# Mutational analysis of a minibinder against Pandoraea anhela H-NS

The target was the histone-like nucleoid-structuring protein H-NS, or possibly one domain of it: MDTYKDLIEKKFELDKAIESARREEIQQAIAKILVVMDELKIEPEDLGFRRAGGGKSRVQYRDPDSGKTWCGIGRTPKWIKGKPREQFRVR

The starting design was a 73-residue minibinder: SPGDTGAQRRMKRMLRRIIRFLRRFKRDAEKVEARLVAQAKSKRGVARIRSLAKELFDAPDTLIRIAKIDLAQ

Predicted complex (target, then binder):
């Protein structure tokens, strides 16, 4: 027969295990979402998240020769095509 | 809800917002899946896209289930 003290200790350990399991399940779900989004090349904007211009700097590219710019969305401009994009990144 | 503290009401509002967000996330992900399937050039490509999309949908469902358990507390 469990004493009052035994039951309180068991409750404490169970509560701790429940919180640990909850955290683990949440972390695994988030990690899975991020991995699949990366594999499918899904950006947050593709899923209806707020556009970067509303709270964060937009990724933008600039041709230093012509001064033309590109926001990174849509058809790739000819001045970037075939070259690493990072050499044109603004900032 | 009667009987809830102010902190409990704030937590429950946050959980309901999270559930609405995750449901919207699933709907938007379905649109992305449909677009990728339409662009796929092979039956194997379609199968891969659908498998990855299923993993993507299962994760929000897990989070919604956890949030509903927390709401019931």

The site comprised the target's helical residues R22, E25, I26, A29, I30, K32, I33, V36, E39, L40, D46 and L47, with I42, G48 and F49 in loops. All structures and outcomes reported here were computed, and none was measured.

Each trial was compared with the parent, the best design at that point. Mutations always refer to the binder. The starting design could not be placed reliably on the target.

## 1. R24→N

R24→N, in helix 1, left predicted binding essentially unchanged. The asparagine found no lasting partner on the target, and the parent's uncertain placement allowed no comparison of contacts. Arginine was retained.

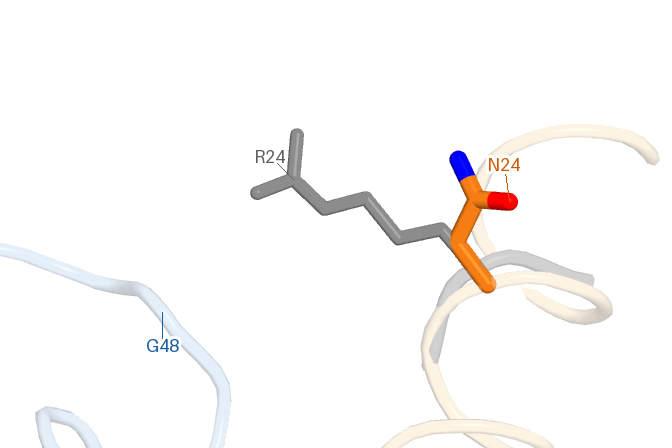
R24→N near the target's G48, with the old side chain in gray, the new one in orange and target residues in blue. Dashes in these pictures mark polar contacts in a single prediction; some don't hold up in repeat predictions, and the text doesn't count them.

## 2. F21→M

F21→M, also in helix 1, was predicted to strengthen binding and was carried forward. Whereas the parent had no well-defined binding mode, M21 rested against the target's F49. A flexible, nonpolar side chain may have fitted that ring more readily than a rigid phenylalanine did in this background.

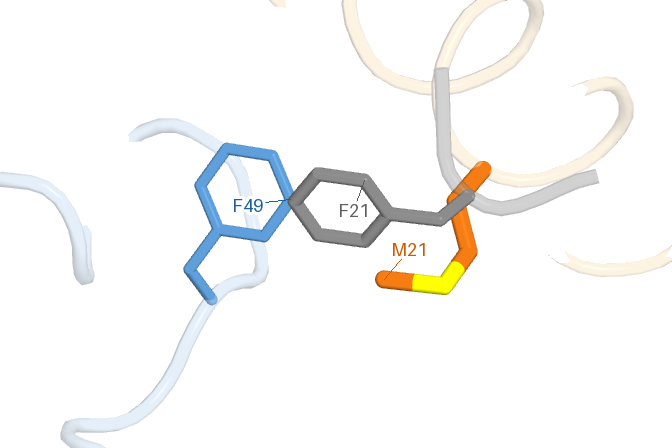
F21→M beside the target's F49.

## 3. F57→K

In helix 2, F57→K was computed to be favorable and joined the parent. Neither side chain touched the target consistently, so any effect was presumably indirect. Nearby, the binder's E55 moved from the target's V36 to K32, and the binder's A59 also reached K32, suggesting a shift in how the helix sat.

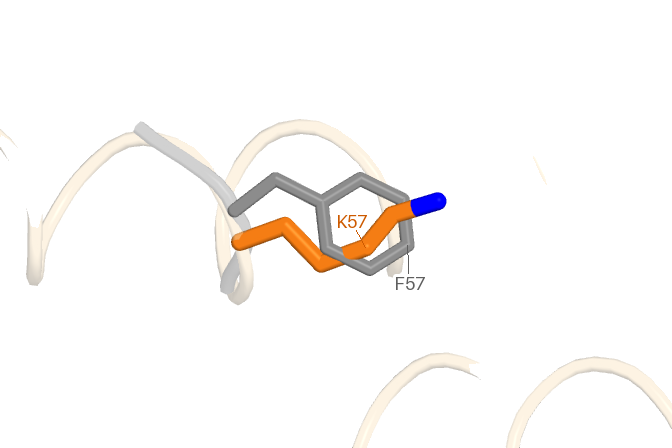
F57→K, with no target residue close enough to be drawn.

## 4. L36→K

The helix 1 mutation L36→K was predicted to weaken binding and was discarded. Leucine had lain against the target's L40 and I42, while lysine instead formed a hydrogen bond to the L40 backbone. That bond apparently did not make up for the lost hydrophobic contact.

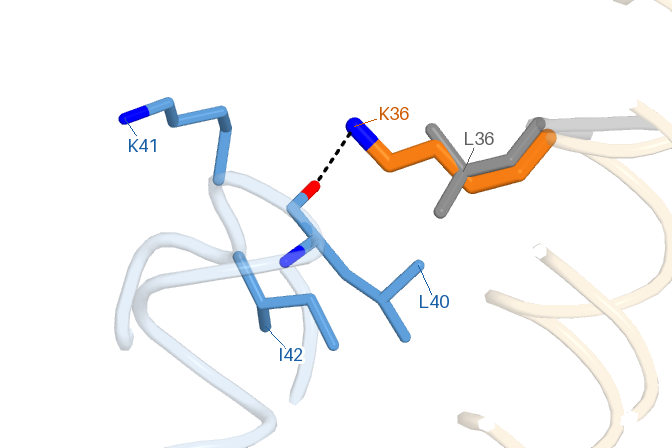
L36→K with the target's L40, K41 and I42.

## 5. V32→F/E55→D

V32→F/E55→D, spanning helices 1 and 2, was computed to be strongly unfavorable and was dropped. Both positions kept their target partners, I42 and D46 for position 32 and K32 for position 55. However, the binder's R48 lost its hydrogen bond to the target's E39 backbone and the binder's L52 left V36, although its F25 gained M37. The bulky ring may have displaced the helices, but neither mutation was tested alone.

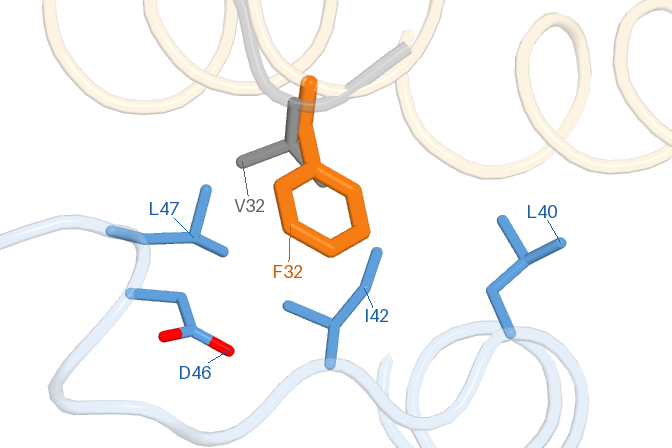
V32→F with the target's L40, I42, D46 and L47.

## 6. D28→G

Predicted binding strengthened with D28→G in helix 1, giving a new parent. Aspartate had pressed against the target's L47, whereas glycine only grazed D46 and L47. The binder's R24 now reached the target's F49, and its F25 reached M37. Removing a carboxylate from beside a leucine and an acidic residue plausibly let the helix settle closer.

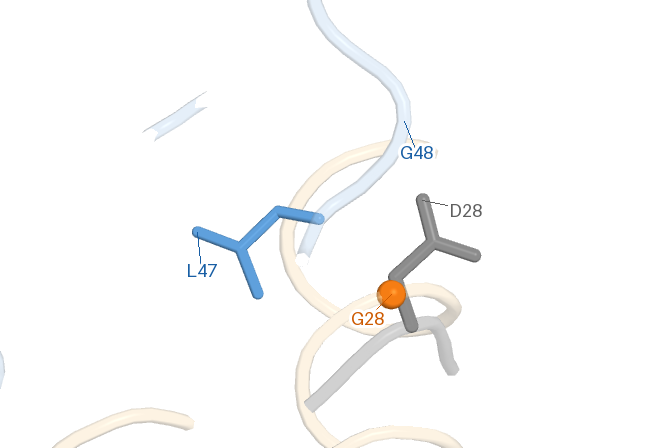
D28→G with the target's L47 and G48.

## 7. L56→I

L56→I, in helix 2, was computed to be unfavorable, so leucine stayed. Both isomers contacted the target's I33 and V36, although the binder's T62 lost touch with the target's A29. The contacts explained little; isoleucine's branch near the backbone may have suited this helical position less well.

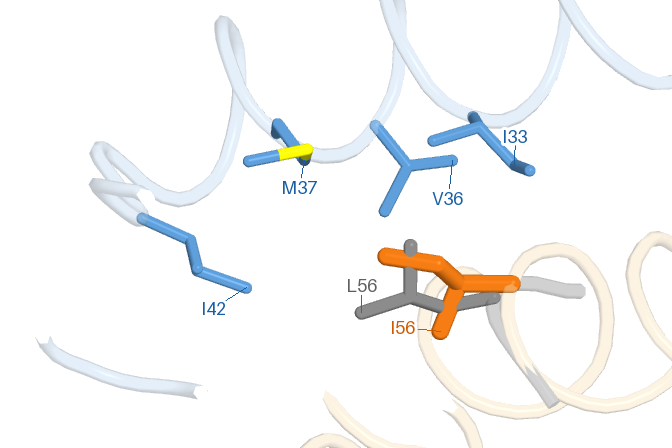
L56→I with the target's I33, V36, M37 and I42.

## 8. M21→F/L56→M

M21→F/L56→M made no clear difference to predicted binding and was not adopted. The restored phenylalanine in helix 1 still met the target's F49. In helix 2, M56 kept V36 and exchanged I33 for M37, I42 and L47. Meanwhile, the binder's F25, E55 and P60 separated from the target's M37, K32 and I33, respectively. Either the mutations offset each other, or methionine at position 21 mattered less in this background.

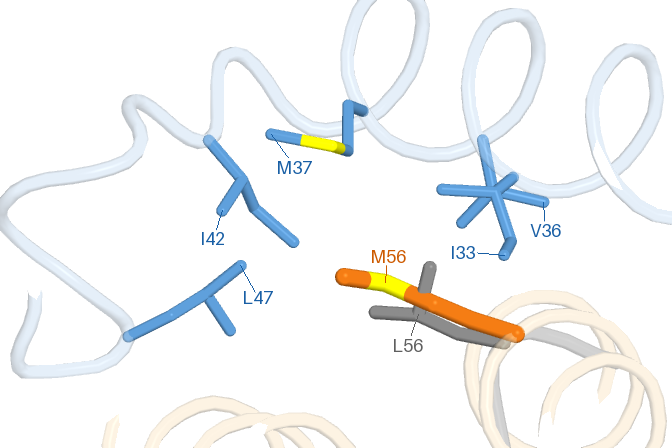
L56→M with the target's I33, V36, M37, I42 and L47.

## 9. V32→I/D70→K

The pair V32→I/D70→K was predicted to weaken binding and was set aside. In helix 1, isoleucine kept the target's I42 and D46 but lost L47. In helix 2, a salt bridge to the target's R22 gave way to adjacent positive charges. The binder's R65 gained a salt bridge with the target's E25, while its T62 left A29. Repulsion and a poorer fit at position 32 were both plausible causes and could not be separated.

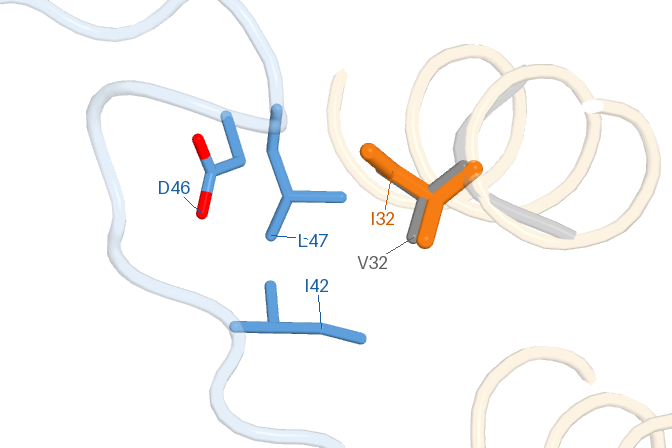
V32→I with the target's I42, D46 and L47.

## 10. A59→S

A59→S, in helix 2, was computed to be neutral, and alanine was kept. Alanine had nestled among the target's A29, K32 and I33, and serine preserved contact with A29 and I33. The binder's E55 gained the target's V36 as its T62 lost A29. Serine was probably small enough to be accommodated despite its hydroxyl.

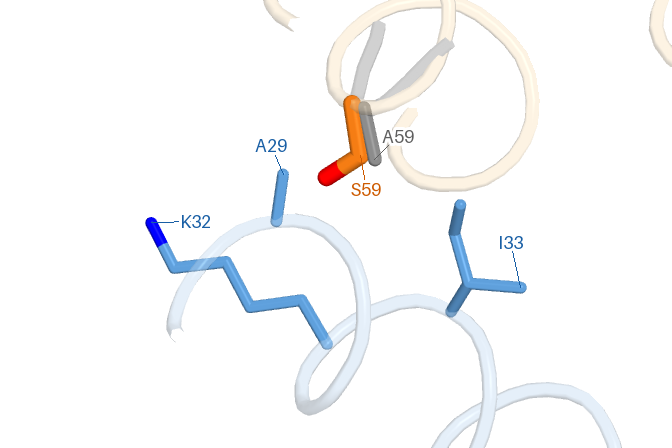
A59→S with the target's A29, K32 and I33.

## 11. D70→E

Near the end of helix 2, D70→E had little effect on predicted binding and was not taken up. The longer acid maintained the salt bridge to the target's R22 and also lay along that residue. The binder's T62 and I66 lost the target's A29 and E25, respectively. Either acid appeared able to reach the arginine.

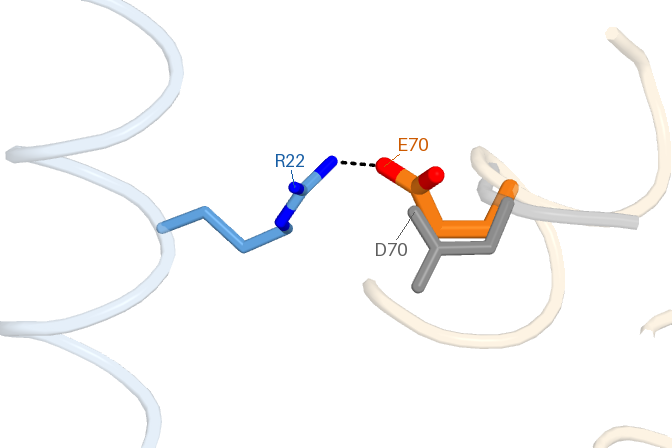
D70→E beside the target's R22.

## 12. D70→A

D70→A was also computed to be neutral, leaving the parent in place. Alanine abolished the salt bridge to the target's R22 and made no persistent contact. The binder's R48 lost its salt bridge to the target's E39, and its T62 and I66 again lost A29 and E25. These charge pairs seemed to contribute little, perhaps because exposed charges are already well solvated.

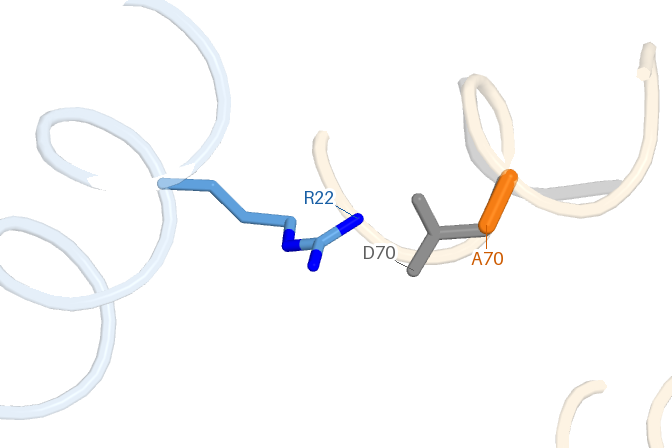
D70→A beside the target's R22.

## 13. E55→A

Predicted binding held steady with E55→A in helix 2, and glutamate remained. It had lain against the target's K32 and formed a salt bridge with it, whereas alanine only brushed K32 and V36. The binder's T62 also left the target's A29. This salt bridge, too, appeared dispensable.

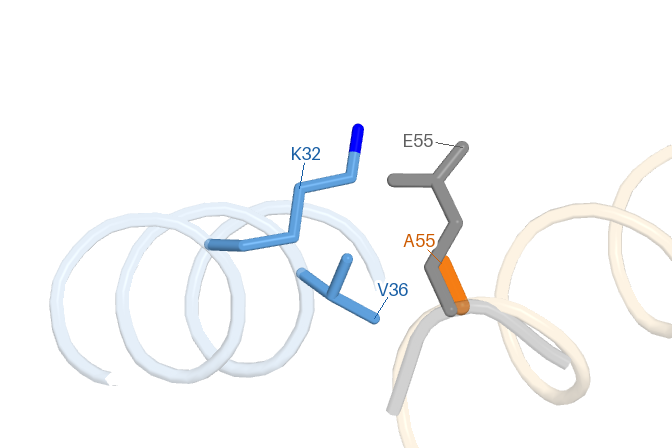
E55→A with the target's K32 and V36.

## 14. A59→I

A59→I was predicted to weaken binding sharply and was rejected. Isoleucine touched the same target residues as alanine, A29, K32 and I33. Around it in helix 2, however, E55, P60 and T62 lost the target's K32, I33 and A29, respectively. Since serine had been tolerated, size was the likely problem: a large branched side chain could wedge the helices apart.

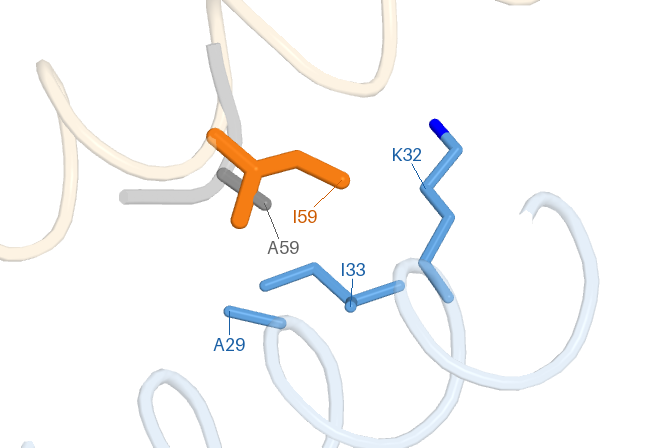
A59→I with the target's A29, K32 and I33.

## 15. F25→M/P60→L

F25→M/P60→L was computed to be favorable and became the parent. In helix 1, methionine kept phenylalanine's contacts with the target's L47 and F49 but gave up I33 and M37, and the binder's R24 left F49. In helix 2, leucine met the target's I33, as proline had. The contacts therefore did not explain the gain. Replacing proline may have regularized the helix, or methionine may have fitted more easily; neither was isolated.

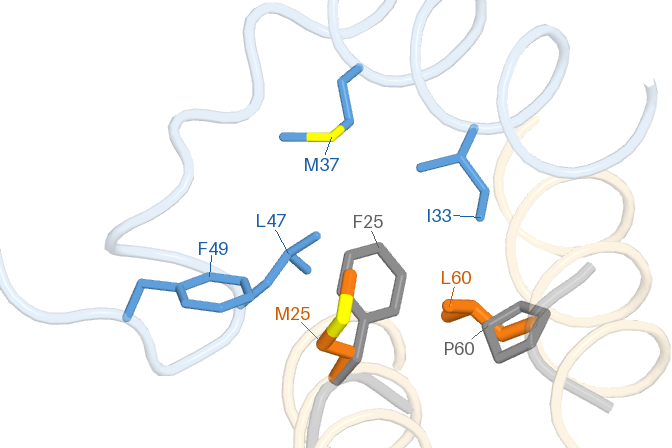
F25→M/P60→L with the target's I33, M37, L47 and F49.

## 16. L56→M

On its own, L56→M produced no appreciable change in predicted binding and was not kept. Methionine preserved leucine's contacts with the target's I33 and V36 and extended to M37 and L47, while the binder's T62 lost A29. Unlike isoleucine, both side chains lack a branch next to the backbone, which may explain why both fitted.

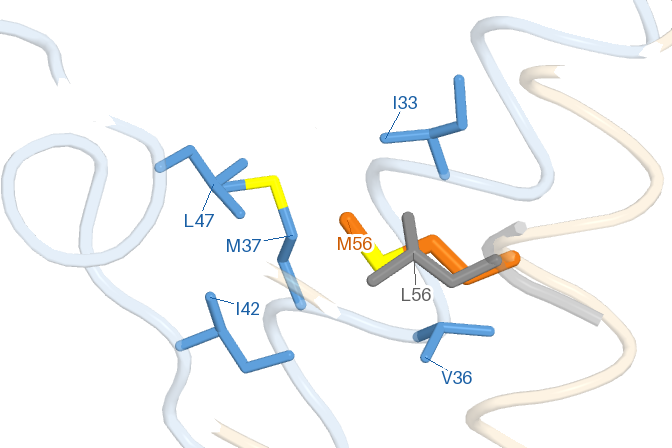
L56→M with the target's I33, V36, M37, I42 and L47.

## 17. E55→Q

The computed effect of E55→Q was negligible, and the parent stood. A hydrogen bond to the target's K32 replaced the salt bridge and side-chain packing. As with alanine, the result suggested that this position needed no negative charge.

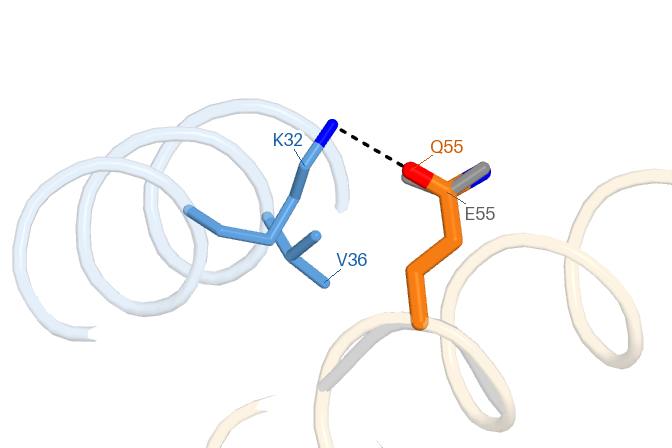
E55→Q with the target's K32 and V36.

## 18. L36→K

Retested in the current parent, L36→K was computed to be neutral and was not adopted. Here leucine contacted only the target's L40, and lysine preserved that contact while hydrogen bonding to the L40 backbone. Unlike in trial 4, no hydrophobic contact was sacrificed, which could account for the different outcome.

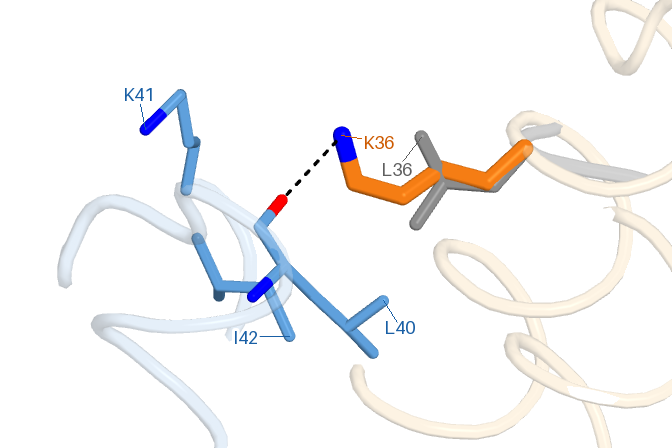
L36→K with the target's L40, K41 and I42.

## 19. V46→A/E55→Q

V46→A/E55→Q, both in helix 2, left predicted binding about the same and was not carried forward. Position 46 stayed clear of the target with either side chain. Q55 lay against the target's K32 and replaced the salt bridge with a hydrogen bond. Since E55→Q alone had been neutral, V46→A probably mattered little as well.

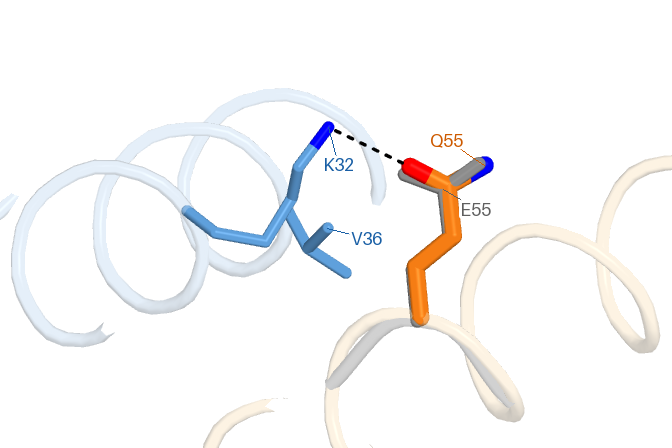
E55→Q with the target's K32 and V36.

## Final design and requirements of the target

The best design came from trial 15 and carried F21→M/F25→M/D28→G/F57→K/P60→L. It had a confidently modelled interface and was predicted to bind far more strongly than the starting design.

Its sequence was: SPGDTGAQRRMKRMLRRIIRMLRRMKRGAEKVEARLVAQAKSKRGVARIRSLAKELKDALDTLIRIAKIDLAQ

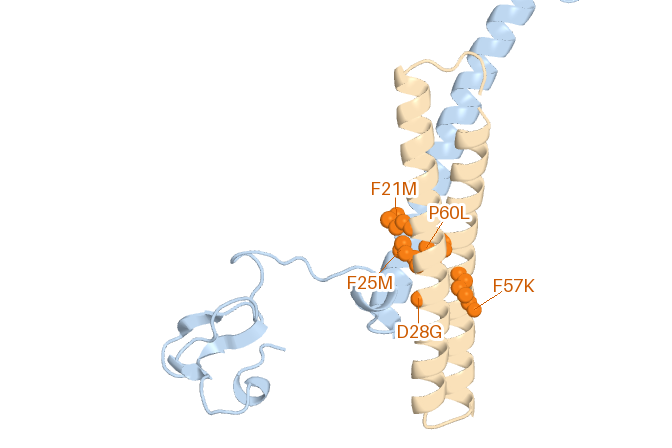
The final complex, with the target in pale blue, the binder in pale orange and side chains that differ from the start as orange spheres.

The predictions favored a largely hydrophobic interface built from both binder helices. Helix 1 placed M21 and M25 against the target's F49, with M25 also on L47, V32 on I42 and D46, and L36 on L40. Helix 2 followed the target's helix, with L52 on V36 and L40, L56 on I33 and V36, L60 on I33, and T62, L63 and I66 covering the stretch from E25 to A29. Positions 52, 62, 63 and 66 were never varied.

Fit appeared to matter more than bulk. The models favored glycine over aspartate at binder position 28, alanine or serine at 59, leucine or methionine at 56, and lysine over phenylalanine at 57, away from the target. Salt bridges joined the binder's R35, R48, E55 and D70 to the target's D46, E39, K32 and R22, respectively, but neutral replacements at 55 and 70 carried no clear predicted cost.

The predictions argued against isoleucine at position 59 above all, against isoleucine at 56, and against lysine at 36 where it displaced hydrophobic contact. Larger residues at 32, aspartate at 55 and lysine at 70 also warranted caution, although each appeared only in an unfavorable pair of mutations.